# Nanobody mutations against desulfoferrodoxin

The target is bacterial desulfoferrodoxin: MTERDQIYKCSICGNIVEVKHAGAGELACCGKSMIVLNANTEDAAIEKHVPQIESTEDGIVVRVGKVDHPMDNDHYIEWITLVAGNEVKTVYLTPNEEPVATFAVTAEEITVYAYCNLHGLWKSNM

The starting nanobody, numbered sequentially along its chain: QGQLVESGGGLVQPGGSLRLSCADAGDYFSLRIMAWYRQAPGKERELVARILNNGAIHYADFVKGRFTISRDNAKSTLYLQMNSLKPEDTAMYYCARYDYGGGGAGLDMYWGQGTRVTVSA

Structure prediction before any mutation:
């Protein structure tokens, strides 16, 4: 059984899907059940992934992480997502860009996510 | 998970060449991220080269164009061509296969037993 807005990933090939409509069935890819993603919230290694949120006059700047994450062809932050109330905004990043996104937002309660193609989903709140 | 079996290591003089192979007995080889790591005595295991299933490649800085990672999906085999070998390259070389089973569905790694490379005069 799925829930709307859940993110699932194939443990073999890495396909990622987001549930737009909840169903009673099981999501499968590559002959196996897909894994629901639960975002990590604490850095445990040299490499930092927890998004850092900085307020601006009209919104926020999100930088990943306390020390900029690598942005190499095989290892980079693929996307940063802002969730504020019913609003969801995603910025996709590519190798050789800075691991940074800027969002125009007025809400006081926000959650940001960052996805690393090797080290998975990370989040922080403001 | 299938077993990873490395081969091709050995003793070689400085400036010489070796080709390492890693046979993957597991399913879905063409869909996997694969890598070579090495570990010298008394040191931590370090990345040598990584190849994604989409063909993107990363080499560690110390490689400096001397090594080439490649894969043959039809043979389920990963390769490391090592040229211009130096004494500093002496290490146990490990094949690694990535699964997305870690925290937040990040990497979880499966290792072979390694093949020894010794570079000495």
């Amino acid at each position: 059984m799925t829930e709307r807005d859940q993110i699932y990933k194939c443990s073999i090939c890495g396909n990622i899907v987001e549930v737009k409509h909840a169903g009673a069935g099981e999501l499968a890819c590559c002959g196996k059940s897909m894994i629901v993603l639960n975002a990590n919230t604490e850095d445990a290694a040299i490499e930092k992934h927890v998004p850092q949120i900085e307020s601006t006059e009209d919104g926020i700047v999100v930088r990943v992480g306390k020390v900029d994450h690598p942005m190499d062809n095989d290892h980079y932050i693929e996307w940063i997502t802002l969730v504020a109330g019913n609003e969801v905004k995603t910025v996709y990043l590519t190798p050789n860009e800075e691991p940074v996104a800027t969002f125009a937002v007025t809400a006081e309660e926000i959650t940001v996510y960052a996805y690393c193609n090797l080290h998975g989903l990370w989040k922080s709140n403001m | 998970q299938g077993q990873l079996v490395e081969s091709g290591g050995g003793l070689v003089q400085p400036g010489g060449s070796l080709r390492l192979s890693c046979a993957d007995a597991g399913d879905y080889f063409s869909l996997r991220i694969m890598a070579w790591y090495r570990q010298a005595p008394g040191k931590e295991r370090e990345l040598v080269a990584r190849i994604l299933n989409n063909g993107a490649i990363h080499y560690a800085d110390f490689v400096k164009g001397r090594f080439t990672i490649s894969r043959d999906n039809a043979k389920s085999t990963l390769y490391l061509q090592m040229n211009s070998l130096k004494p500093e390259d002496t290490a146990m070389y490990y094949c690694a296969r990535y699964d997305y089973g870690g925290g937040g569905a990040g990497l979880d790694m499966y290792w072979g037993q390694g093949t020894r490379v010794t570079v000495s005069a």

All structures and outcomes here are model predictions; none comes from an experiment.

## L31V

This mutation is expected to help, and the mutant becomes the parent. In the binder's CDR1, Leu31 rests against target Ile12 and Cys13, and the shorter valine keeps both contacts. Binder Ala105 also gains contact with target Ile35. A compact hydrophobic side chain seems sufficient here and may let the loops settle better.

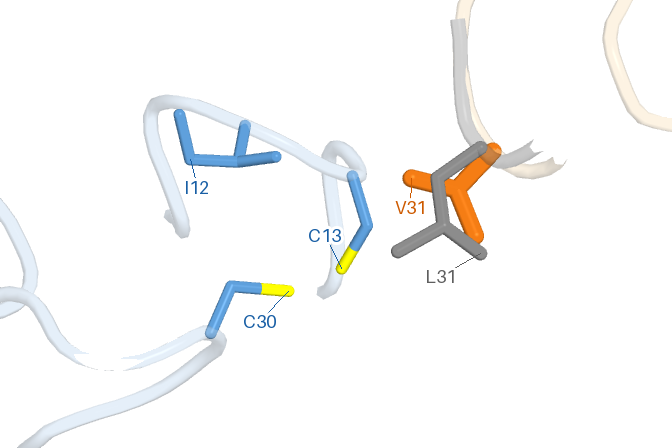
L31V, with the old side chain in gray, the new in orange, and target Ile12, Cys13 and Cys30 in blue. Each close-up shows one of several predicted models, with close polar atoms joined by dashes; the text follows the consensus of the predictions, so the two can differ.

## G106T

The modelled interface deteriorates, so the parent stays. Gly106 in CDR3 grazes target Leu118, His119 and Gly120, whereas threonine brushes only His119. Nearby, binder Gly103 loses its backbone hydrogen bond to target Asn40, and binder Ala105 lets go of target Lys9. The branched side chain probably disturbs a loop shape that glycine permits.

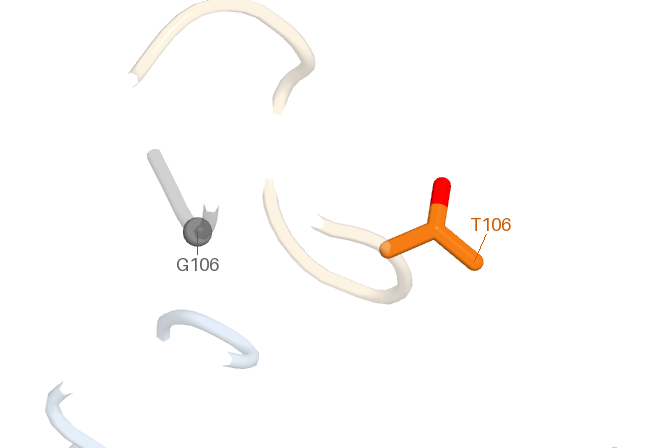
G106T, with the parent overlaid on the mutant's pose.

## Y28I+G103P+G106D

This combination is expected to hurt badly and is dropped. In the parent, Tyr28 lies against target Ile12 and Cys30 and hydrogen-bonds to the Cys30 backbone, while Gly103 bonds to target Asn40. The mutant cannot be placed reliably. Isoleucine lacks tyrosine's hydroxyl, and replacing both glycines may constrain CDR3, but these effects cannot be separated.

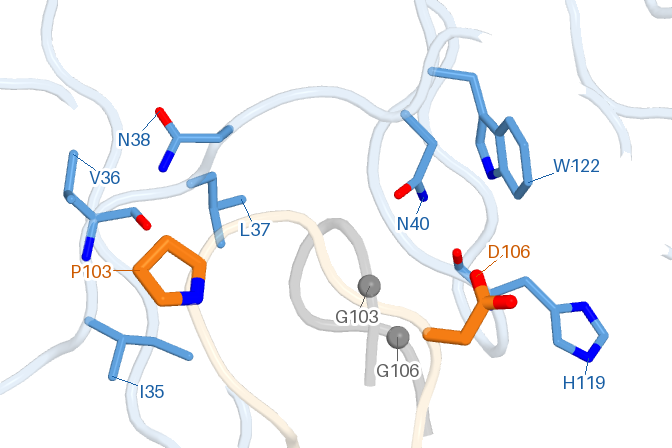
G103P and G106D overlaid on the parent's pose, near target Leu37, Asn40 and His119.

## V31I+Y100F+G104T+A105D

The modelled interface deteriorates sharply, and the parent is kept. No dependable binding geometry emerges. The parent's Gly104 makes backbone hydrogen bonds to target Asn40 and Leu121, and its Ala105 nestles against target Lys9, Ile35 and Leu37. Branching and charge in this turn seem likelier causes than the conservative changes at binder positions 31 and 100.

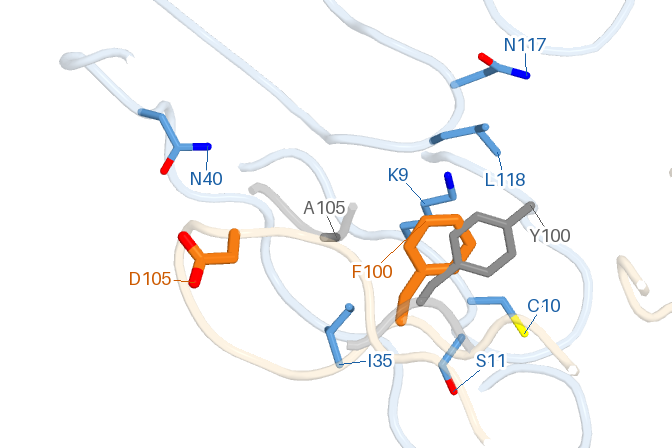
Y100F and A105D with target Lys9, Ser11, Ile35 and Asn40.

## R32D+G104L+A105F+L107T

These mutations are expected to hurt greatly, and none is retained. In the parent, Arg32 touches target Ile12, and Leu107 meets target Leu118 through packing and a backbone hydrogen bond. The mutant's placement is uncertain. Shorter polar residues may cover those hydrophobic side chains poorly, while leucine and phenylalanine may crowd the CDR3 turn.

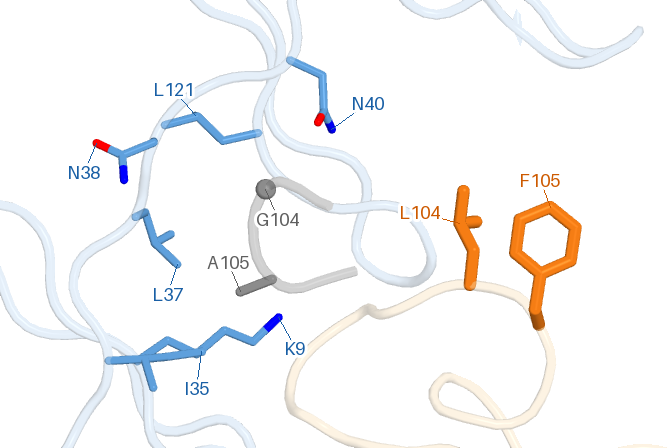
A105F and G104L overlaid on the parent's pose, near target Lys9, Leu37 and Asn40.

## G104Y+A105I+L107I

Here the modelled interface deteriorates, leaving the parent in place. Binder Tyr104 only skims target Asn40, without glycine's backbone bonds, and binder Ile105 leaves target Lys9, Ile35 and Leu37 for Trp122. Binder Ile107 still touches target Leu118 but loses the backbone bond. With the binder's Gly103 bond also gone, the loop appears to have shifted.

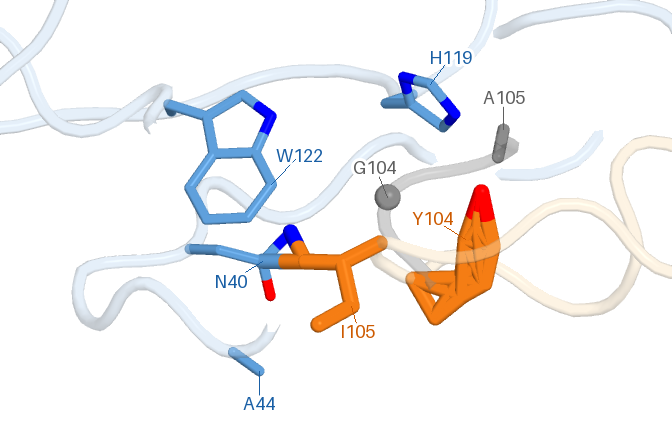
A105I and G104Y near target Asn40 and Trp122, with the parent overlaid on the mutant's pose.

## Y28V+G106K

The pair is expected to hurt severely and is discarded. The model finds no trustworthy arrangement for it. Valine cannot reproduce the hydrogen bond from binder Tyr28 to target Cys30, and lysine puts a long charged chain where even threonine is unfavorable. Either could contribute.

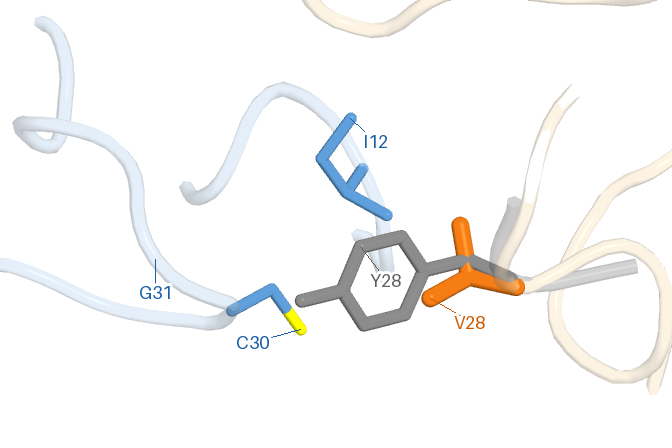
Y28V with target Ile12, Cys30 and Gly31.

## H58R+Y100F+A105G

The modelled interface improves, making this the new parent. In CDR2, His58 merely leans on target Asp74; arginine adds salt bridges to Asp72 and Asp74. Binder Phe100 preserves tyrosine's contacts, and Gly105 keeps the backbone bond to target Lys9 while giving up alanine's packing. Binder Asn53 gains a hydrogen bond to the target's Cys13 backbone, though Gly104 loses its bond to target Asn40. Charge pairing is a plausible source of the gain, but is not tested alone.

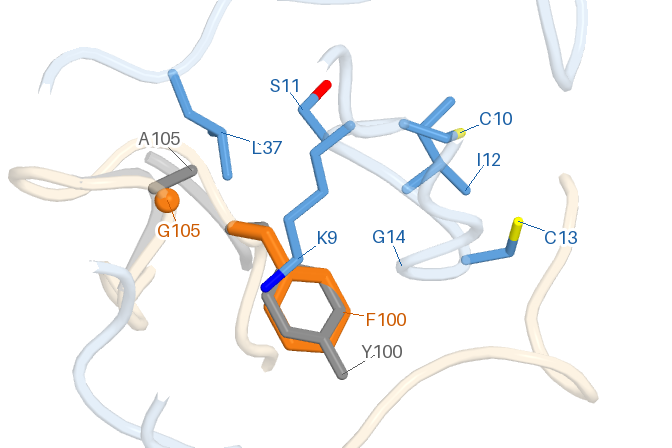
Y100F and A105G with target Lys9, Ser11, Gly14 and Leu37.

## Y28E+G103Q+G104L+L107Y

A large deterioration of the modelled interface rules this mutant out. Its position on the target is too uncertain to assign contacts. Glutamate brings charge to where binder Tyr28 covers target Ile12 and Cys30, and the larger CDR3 residues may obstruct backbone bonding to target Asn40, Leu121 and Leu118.

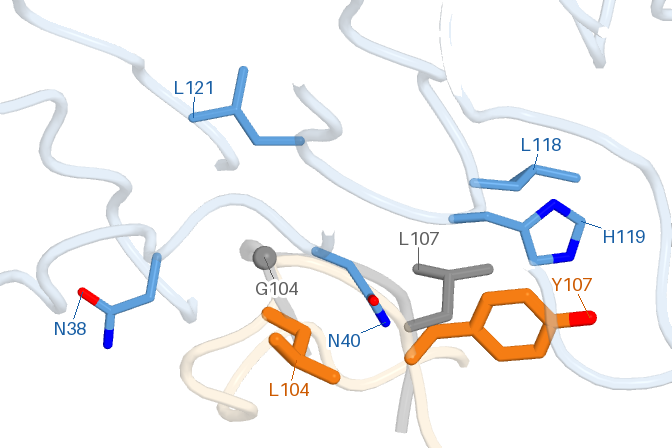
G104L and L107Y with target Asn40, Leu118, His119 and Leu121.

## Y28V+N53L

Together these are expected to hurt considerably, so the parent stands. Neither new residue holds a stable contact: Tyr28's grip on target Ile12 and Cys30 disappears, as does Asn53's bond to target Cys13. Binder Arg32 trades its packing for hydrogen bonds to the backbone of target Ser11 and Ile12, which apparently does not compensate.

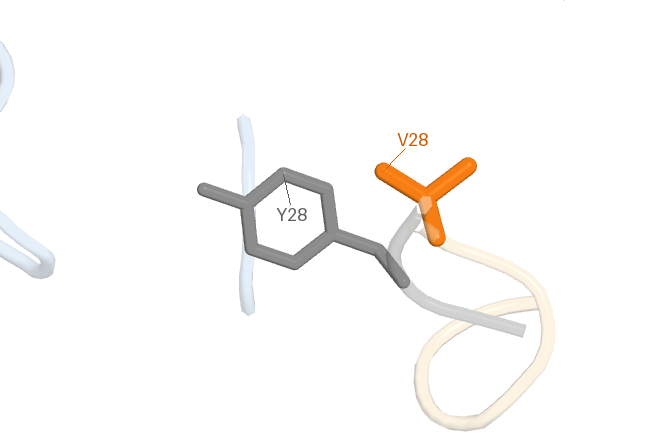
Y28V, with the parent overlaid on the mutant's pose.

## G101T+L107F

The pair is expected to help, and both mutations carry forward. Binder Phe107 retains leucine's packing and backbone bond with target Leu118 and extends to His119. Binder Thr101 only brushes target Ser11 and Ile35, little more than glycine does. The broader aromatic surface may explain the gain, although the mutations are not separated and binder Phe100 loses contact with target Ile12.

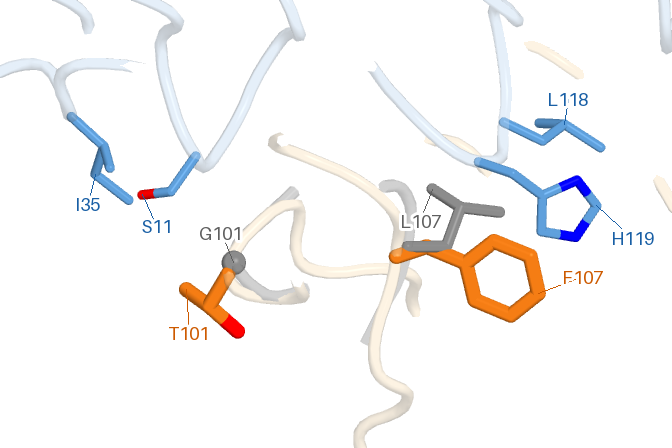
L107F and G101T with target Ser11, Ile35, Leu118 and His119.

## V31L+R58H+F100W+G104K

The modelled interface deteriorates markedly, and the mutant is set aside. Binder Leu31 regains target Ile12, but His58 forfeits the salt bridges. Binder Trp100 keeps only target Lys9, losing Ser11 and Gly14, and binder Lys104 loses the backbone bond to target Leu121. Binder Phe107's backbone bond goes too, suggesting that added bulk displaces CDR3.

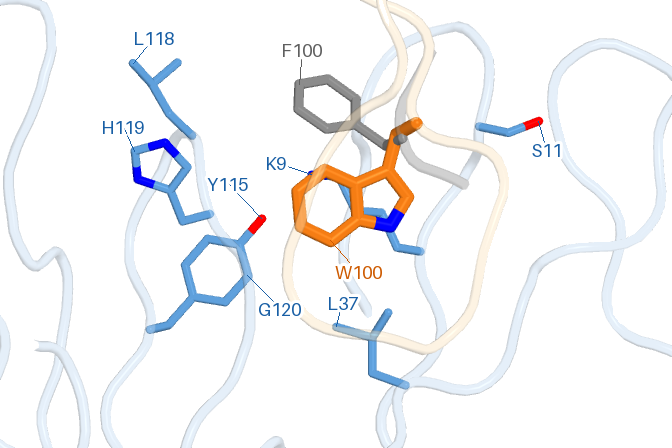
F100W with target Lys9, Ser11, Leu37 and Leu118.

## I33D+D99E+F100Y+D108E

With these mutations the modelled interface improves, and the mutant takes over as parent. Binder Tyr100 matches phenylalanine's contacts with target Lys9, Ser11 and Gly14. Binder Asp33 gives up isoleucine's faint touch on target Leu118, Glu99 grazes target Ser11 as aspartate does, and position 108 still makes no lasting contact. The contacts do not explain the gain.

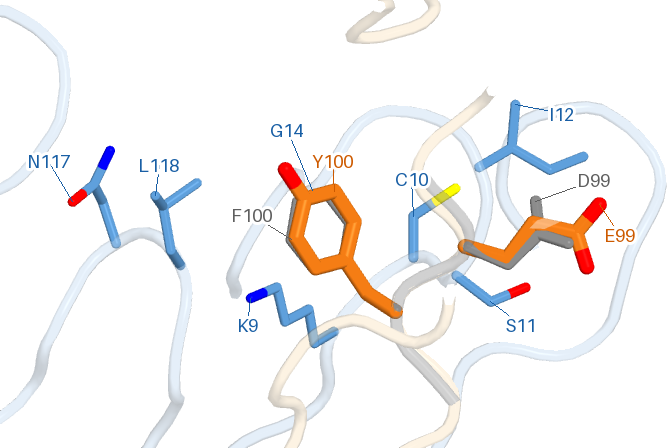
F100Y and D99E with target Lys9, Ser11, Gly14 and Leu118.

## Y98F+Y100F+G104K+F107H

This set is expected to hurt substantially and is not kept. No reliable complex is predicted. Binder Tyr98 makes only glancing contact in the parent, and Phe100 is tolerated in earlier parents. Suspicion therefore falls more on Lys104 and His107, which replace residues that bond to the backbone of target Leu121 and Leu118.

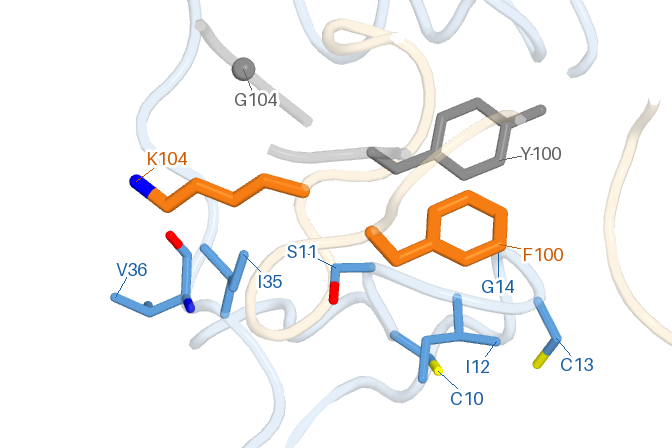
Y100F and G104K overlaid on the parent's pose, with target Ser11, Cys13 and Ile35.

## Y100M+G105N

The modelled interface deteriorates steeply, so the parent remains. Binder Met100 touches target Lys9, Ser11 and Ile35 but loses Gly14 and the Ser11 backbone bond. Binder Asn105 exchanges glycine's bond to target Lys9 for bonds to the Asn38 and Leu121 backbones. Meanwhile binder Gly103, Gly104 and Phe107 lose their backbone bonds, so the new contacts seem to come at the cost of the loop's fit.

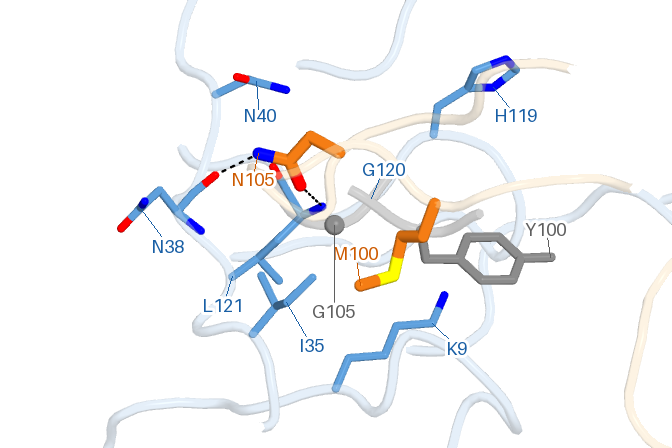
Y100M and G105N with target Lys9, Ile35, Asn38 and Leu121.

## L31V+I33D+H58R+D99E+G101T+A105G+L107F+D108E

The best design overall carries these mutations, and its confidently modelled interface is greatly improved over the start: QGQLVESGGGLVQPGGSLRLSCADAGDYFSVRDMAWYRQAPGKERELVARILNNGAIRYADFVKGRFTISRDNAKSTLYLQMNSLKPEDTAMYYCARYEYTGGGGGFEMYWGQGTRVTVSA

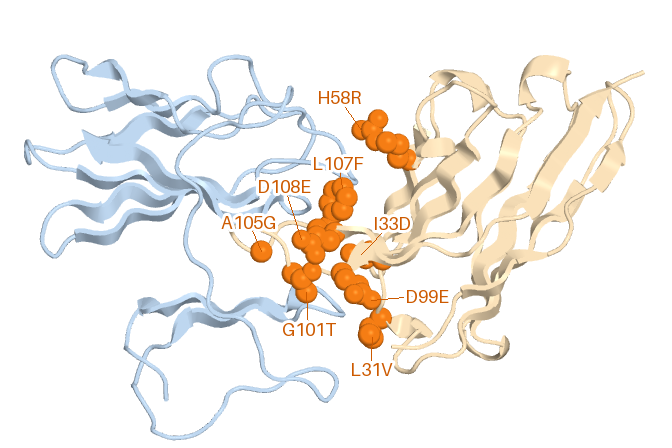
The whole complex, with the target pale blue, the binder pale orange and side chains that differ from the start as orange spheres.

The predictions favor a CDR3 that bonds to the target through its backbone. Glycines at binder positions 103 to 105 reach target Asn40, Leu121 and Lys9, and Gly106 probably preserves the turn. Flanking them, tyrosine or phenylalanine at 100 lies along target Lys9, Ser11 and Gly14, and phenylalanine at 107 covers target Leu118 and His119.

Around target Ile12, Cys13 and Cys30, the favored binder residues are an aromatic Tyr28, a compact Val31, a long Arg32 and a hydrogen-bonding Asn53. The target's acidic patch suits arginine, with binder Arg50 pairing with Asp74 and binder Arg58 with both Asp72 and Asp74.

The predictions disfavor replacing binder Tyr28, adding side chains at 103, 104 or 106, exceeding alanine's size at 105, and placing tryptophan or methionine at 100 or polar residues at 107. Apart from G106T, these warnings rest on combined mutations, so the cost of each alone remains uncertain.